Biochemist: Which surface of the target does this nanobody cover? The target is the HicA-like toxin of a bacterial HicAB toxin-antitoxin system.

Target sequence: MGKIEKTLDSVLRGTSDANISFKDLCKLLKTLGFTERVRGDHFIYTKPQIEEILNIQPIGALAKAYQVKQVRTVILKYKLGNFHGS

Starting nanobody: QWQLVESGGGLVQAGGSLRLSCTASGFTLSDYSNGWYRQTAGNEREWVAFIFRDGFTIYADSVKGRFTISRDNAKNTVYLQMNSLKPEDTAVYYCATADDDEESGTGLFKYWGQGTPVTVSS

Co-folded model of the target and the binder:
Amino acid sequence: MGKIEKTLDSVLRGTSDANISFKDLCKLLKTLGFTERVRGDHFIYTKPQIEEILNIQPIGALAKAYQVKQVRTVILKYKLGNFHGS
Amino acid sequence: QWQLVESGGGLVQAGGSLRLSCTASGFTLSDYSNGWYRQTAGNEREWVAFIFRDGFTIYADSVKGRFTISRDNAKNTVYLQMNSLKPEDTAVYYCATADDDEESGTGLFKYWGQGTPVTVSS
């Protein structure tokens, strides 16, 4: 299982939200087709036909657990977790 | 009750300008992120412009450089300045309030206005 797939699994399981690498989360979002916009420490992700606009910020090398939960919610709502087996 | 009311839509010729307003009642807009969406007949609602709680702004590629989102906190109002309008900008424009922040334990809600129609004629 590749690094991005491991990150997706960790996000979807919801048991490691406080321990998700910020850079890995950013790579996951870009792999899922989000466009990244960066200003200062705000990493903004948008994707066509997705209403939510994700705004994530690092805490050191990690993502904030709350923002990981928001990302999981969007992945599940729009069924984005199928980028391997579809 | 908590409401968003859009205004400023109408008929305008291509190349023209309009300023849309969205005024909130019952809550403070700057406690949330705010945005504009638009919808044409038979199509999905699409994101246009968004202003985050801290004032940072983003735009859809189709409107970047032509539209400007801003917020007047004293008037509890968010604006969309639309310049160099094209017939493709014809849509019903909706103001929206989104919670994309740390209110995770509060059961946050998403408010939409009723929409203001914009028609851009060639």

Structural biologist: Mainly its strands and an adjoining loop. With each chain numbered sequentially, binder Trp47, Phe50, Phe52, Phe56 and Ile58 cover the patch around target Arg37, Ile44 and Ile53, while binder Tyr37 and Arg45 hold target Glu51. All structures and outcomes here are computed predictions, untested by experiment.

Biochemist: With methionine in place of Phe52 in the binder's CDR2, would the complex be more or less stable?

Structural biologist: About equally stable, by prediction. The phenylalanine rests against target Ile44 and Asn55. The variant cannot be placed reliably, so its contacts are unknown. The parent, our best design so far, stays.

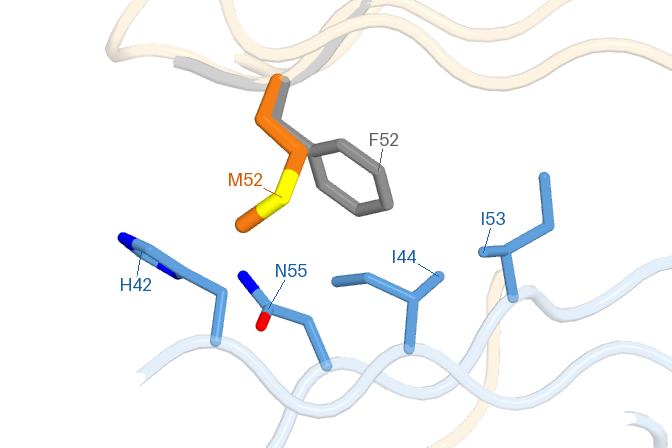
Methionine (orange) in place of binder Phe52 (gray), overlaid on the parent's pose, with target His42, Ile44, Ile53 and Asn55 in blue. The close-ups each come from a single predicted structure, whose polar contacts are dashed; the text goes by what most predictions agree on, which may be fewer bonds.

Biochemist: What does tryptophan in place of Asp101, in CDR3, do to the interaction?

Structural biologist: Nothing notable; it is predicted to hold. The aspartate's backbone hydrogen bond to target Tyr66 goes, as does binder Asp61's salt bridge to target Arg37, and tryptophan finds no lasting partner. The contacts don't explain why this costs so little.

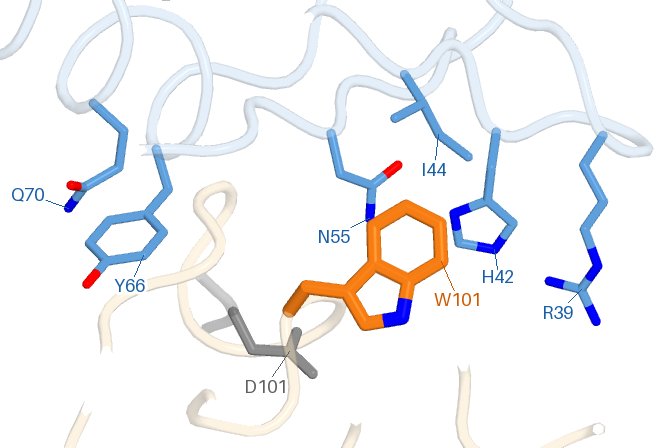
Tryptophan in place of binder Asp101, with target residues including Tyr66 and Gln70.

Biochemist: Rate histidine in place of Ile58, in CDR2: helps, hurts, or neutral?

Structural biologist: Hurts, in the prediction. Isoleucine lies against target Arg37, Ile44 and Ile53, a largely greasy patch that may suit a polar ring poorly. The variant's pose is too uncertain to confirm that.

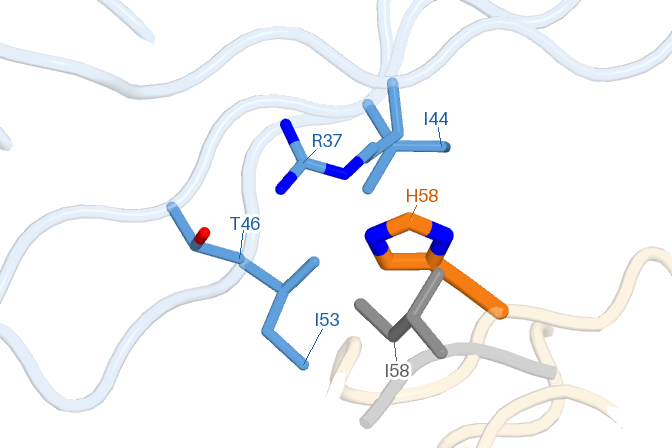
Histidine in place of binder Ile58, with target Arg37, Ile44, Thr46 and Ile53.

Biochemist: Would isoleucine in place of binder Phe52 make the complex more or less stable?

Structural biologist: About equally stable, as modelled. Packing moves from target Ile44 and Asn55 to His42, suggesting that the binder's aromatic ring is dispensable.

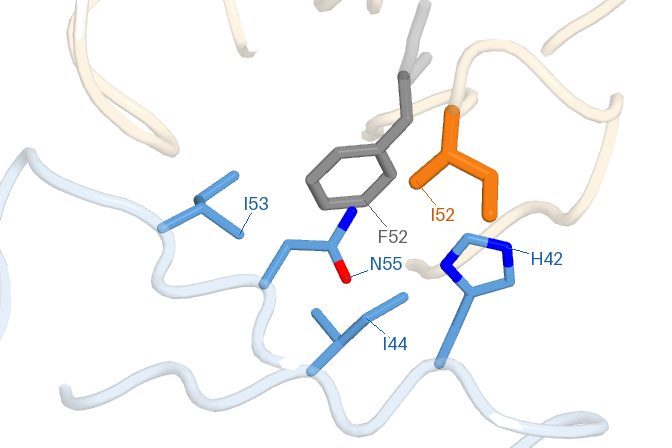
Isoleucine in place of binder Phe52, with target His42, Ile44, Ile53 and Asn55.

Biochemist: Say what serine in place of Asp99, in CDR3, does to the interaction.

Structural biologist: The predicted interaction holds. Neither residue keeps a contact with the target, which probably explains the tolerance, although binder Phe52 slips off target Asn55. The starting design remains the parent.

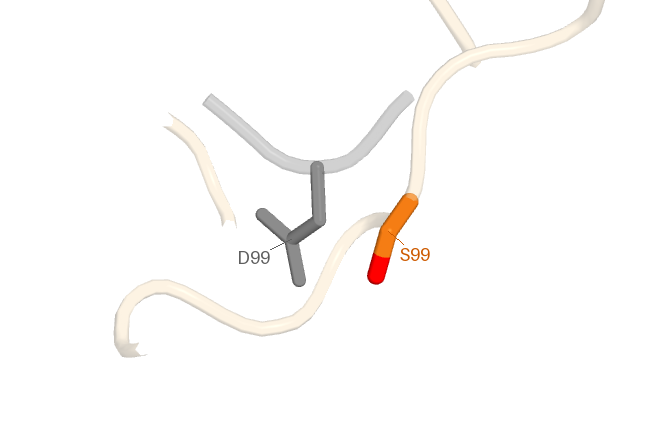
Serine in place of binder Asp99, with no target residue near enough to show.

Biochemist: Does glutamine in place of Ala98, in CDR3, help, hurt or do neither?

Structural biologist: It helps predicted binding. Alanine has no steady partner, whereas glutamine leans on target Ile53 and hydrogen-bonds to its backbone, apparently thanks to its longer reach and amide tip. Binder Ile58 leaves that residue, and binder Asp100 gains a backbone hydrogen bond to target Gln70. This becomes the parent.

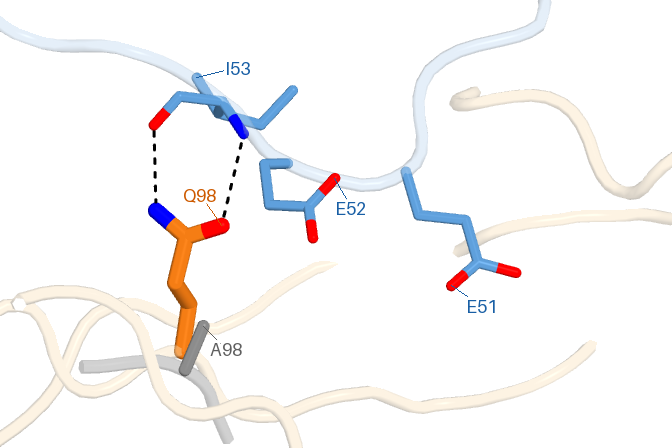
Glutamine in place of binder Ala98, with target Glu51, Glu52 and Ile53.

Biochemist: If isoleucine goes in place of Phe109, in CDR3, is the complex more or less stable?

Structural biologist: Far more stable, by prediction. Phenylalanine makes no persistent contact; isoleucine fits against target Glu51 and Glu52, its backbone hydrogen-bonding to the latter. The backbones of binder Asp101 and Gly105 now bond to target Gln70, and that of binder Thr106 to target Thr73. The smaller side chain may let CDR3 settle, outweighing the contacts binder Ile58 and Tyr59 lose with target Arg37. The replacement is carried forward.

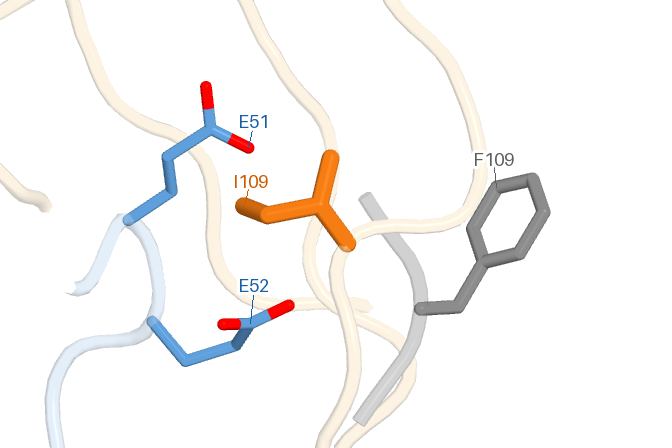
Isoleucine in place of binder Phe109, with target Glu51 and Glu52.

Biochemist: How does leucine in place of Asp100, in CDR3, affect the interaction?

Structural biologist: It loosens the modelled interaction. Leucine keeps the backbone bond to target Gln70, but binder Asp101 and Thr106 lose theirs to the target. Aspartate may support the loop's shape, and it stays.

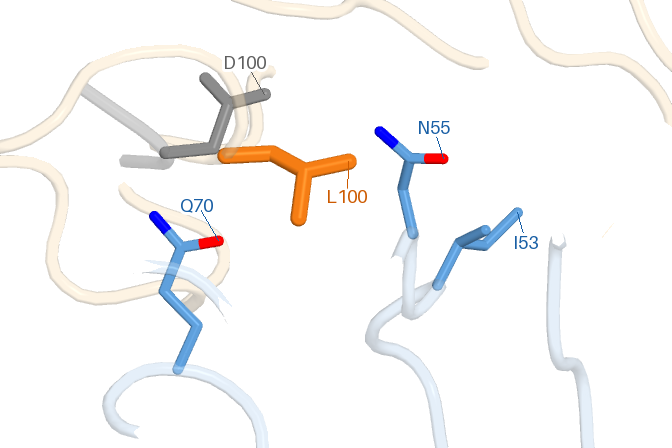
Leucine in place of binder Asp100, with target Ile53, Asn55 and Gln70.

Biochemist: How do you rate isoleucine in place of Gly105, in the same loop?

Structural biologist: It hurts predicted binding badly. Glycine's backbone bond to target Gln70 disappears, isoleucine gains no steady contact, and binder Asp101 and Thr106 lose their bonds too. A side chain branching so near the backbone may distort the loop.

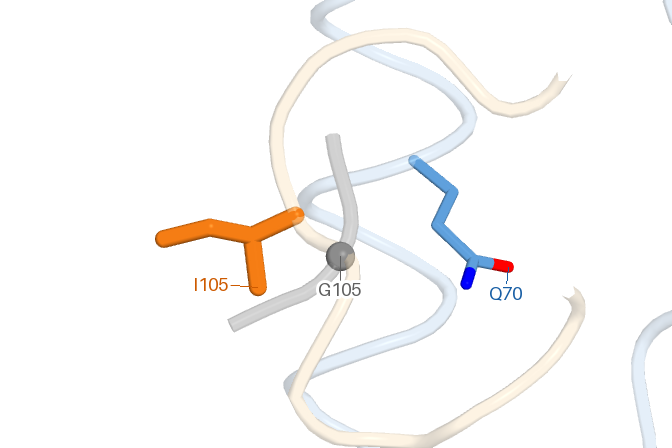
Isoleucine in place of binder Gly105, with target Gln70.

Biochemist: With glutamate in place of Arg53, in CDR2, is the complex more or less stable?

Structural biologist: Less stable, as computed. Arginine only grazes target Tyr66, and glutamate has no regular partner. Binder Ile58 comes off target Ile44, while binder Asp54 gains a salt bridge to target Arg39. These mixed changes don't clearly explain the decline.

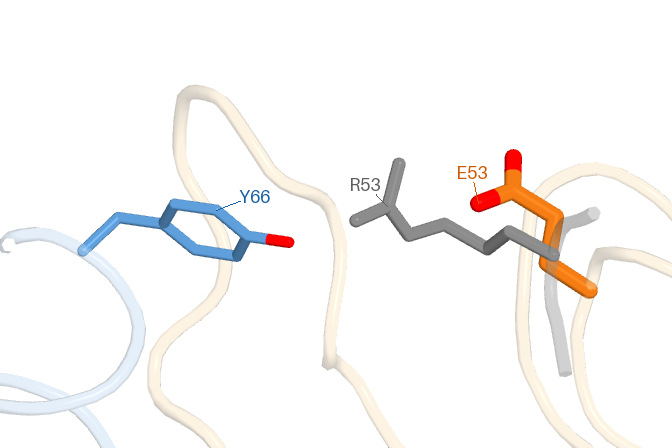
Glutamate in place of binder Arg53, with target Tyr66.

Biochemist: What does valine in place of Tyr59, also in CDR2, do to the interaction?

Structural biologist: Nothing notable is predicted. In this parent, tyrosine merely brushes target Arg37, so there seems little to lose when valine makes no lasting contact.

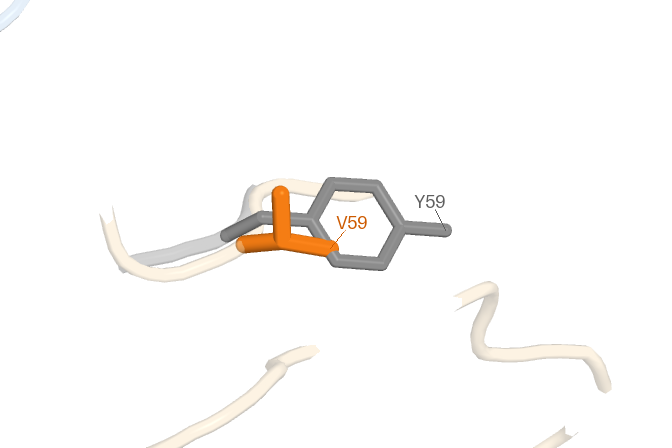
Valine in place of binder Tyr59, with no target residue close enough to draw.

Biochemist: Rate alanine in place of binder Gln98, restoring the starting residue.

Structural biologist: It hurts greatly, in the prediction. Glutamine's packing against target Glu52 and its bond to the backbone of target Ile53 vanish. The binder shifts, and its Asp101 and Thr106 lose their backbone bonds. This round suggests that glutamine anchors CDR3, and the parent keeps it.

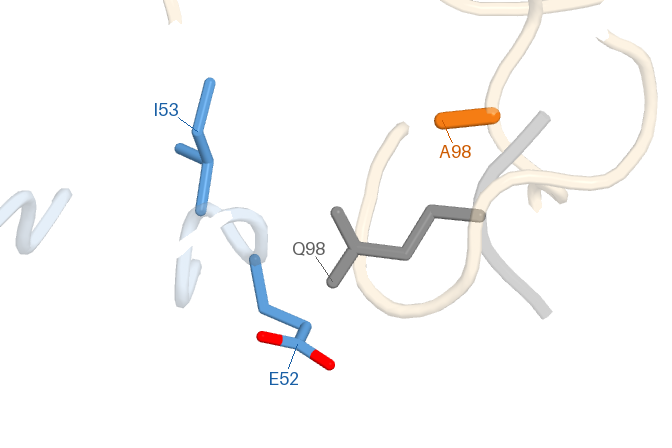
Alanine in place of binder Gln98, with target Glu52 and Ile53.

Biochemist: Would aspartate in place of binder Phe52 leave the complex more or less stable?

Structural biologist: More stable, by prediction. The ring's packing against target Ile44, Ile53 and Asn55 gives way to hydrogen bonds with target His42 and Asn55, while binder Phe50 takes up contact with target Ile44. A carboxylate probably satisfies these polar neighbours as methionine and isoleucine cannot, though those rounds use an earlier parent. This is the new parent.

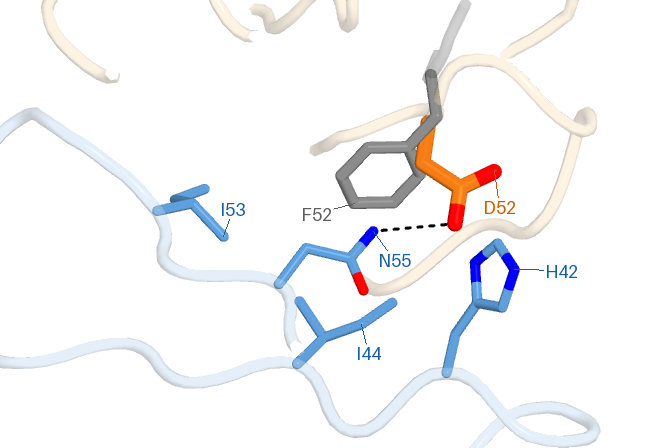
Aspartate in place of binder Phe52, with target His42, Ile44, Ile53 and Asn55.

Biochemist: Say what glutamine in place of binder Ile58 does to the interaction.

Structural biologist: It is expected to loosen it. Glutamine still meets target Arg37 and Ile44 but loses Arg39, and binder Asp54 no longer rests against target His42. Together with histidine's result, this suggests a preference for a nonpolar side chain.

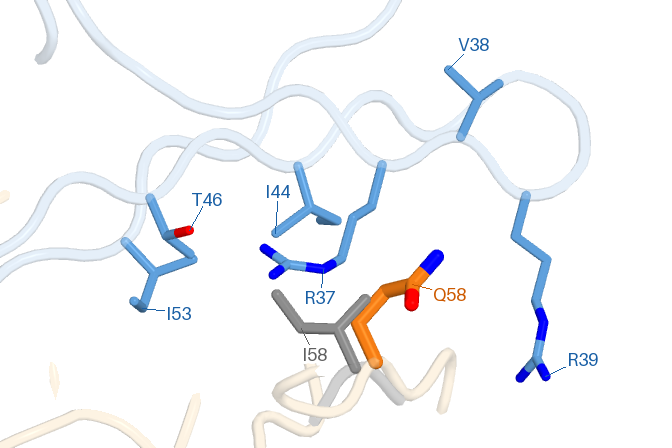
Glutamine in place of binder Ile58, with target residues including Arg37, Arg39 and Ile44.

Biochemist: Alanine in place of binder Gly105: helps, hurts, or neutral?

Structural biologist: Neutral, as modelled. Alanine skims target Lys69 and lacks glycine's bond to target Gln70, and binder Thr106 loses its bond to target Thr73. This parent apparently can spare those bonds.

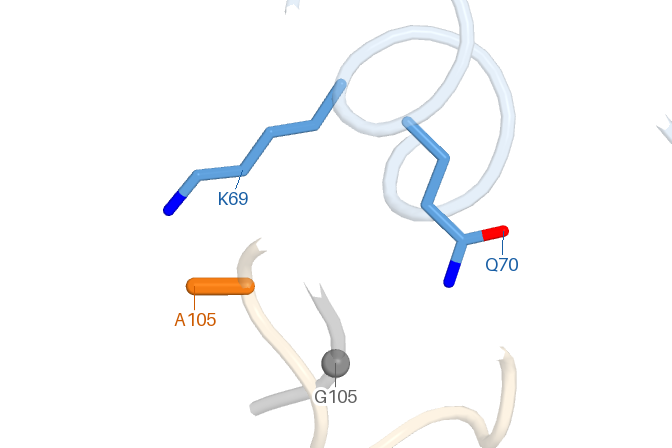
Alanine in place of binder Gly105, with target Lys69 and Gln70.

Biochemist: And with tyrosine in place of binder Gly105, is the complex more or less stable?

Structural biologist: About equally stable, by prediction. Tyrosine trades the bond to target Gln70 for packing against target Lys69 and a backbone bond to target Thr73, which binder Thr106 releases. Bulk alone therefore seems unlikely to explain isoleucine's result; its branching or the different parent might. Glycine stays.

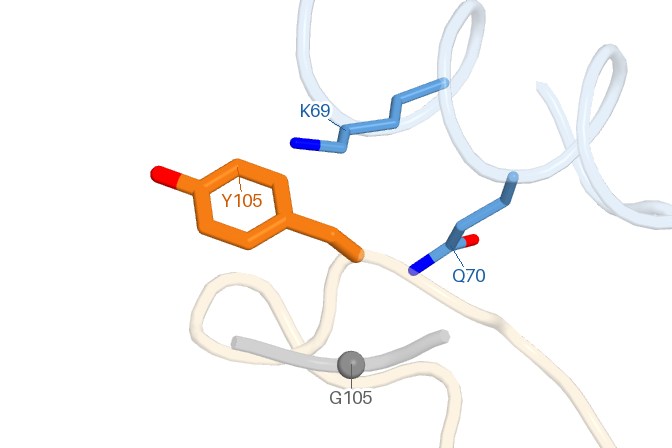
Tyrosine in place of binder Gly105, with target Lys69 and Gln70.

Biochemist: Which design ranks best overall?

Structural biologist: The one carrying Asp52, Gln98 and Ile109. It is predicted to bind far better than the start, with a confidently modelled interface.

Its sequence: QWQLVESGGGLVQAGGSLRLSCTASGFTLSDYSNGWYRQTAGNEREWVAFIDRDGFTIYADSVKGRFTISRDNAKNTVYLQMNSLKPEDTAVYYCATQDDDEESGTGLIKYWGQGTPVTVSS

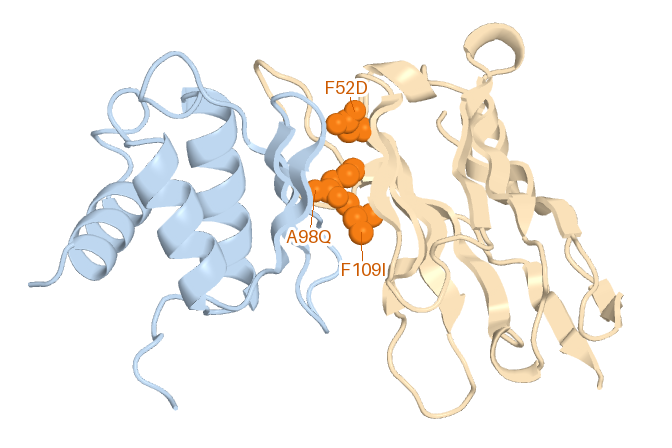
The whole final complex, with the target pale blue, the binder pale orange, and binder Asp52, Gln98 and Ile109 as orange spheres.

Biochemist: So what does this target want from a binder?

Structural biologist: The predictions favor a nonpolar core with well-placed hydrogen bonds around it. Binder Trp47, Phe50 and Ile58 cover the patch around target Ile44 and Ile53, while binder Tyr37 and Arg45 hold target Glu51. Binder position 52 does best with a short polar side chain, aspartate, facing target His42 and Asn55. In CDR3, the predictions favor glutamine at 98, long enough to bond to the target's backbone, and a compact isoleucine at 109, with the loop's backbone lying along helical target residues Gln70 and Thr73.

They argue against histidine or glutamine at binder position 58, glutamate at 53, alanine at 98, leucine at 100, isoleucine at 105 and phenylalanine at 109.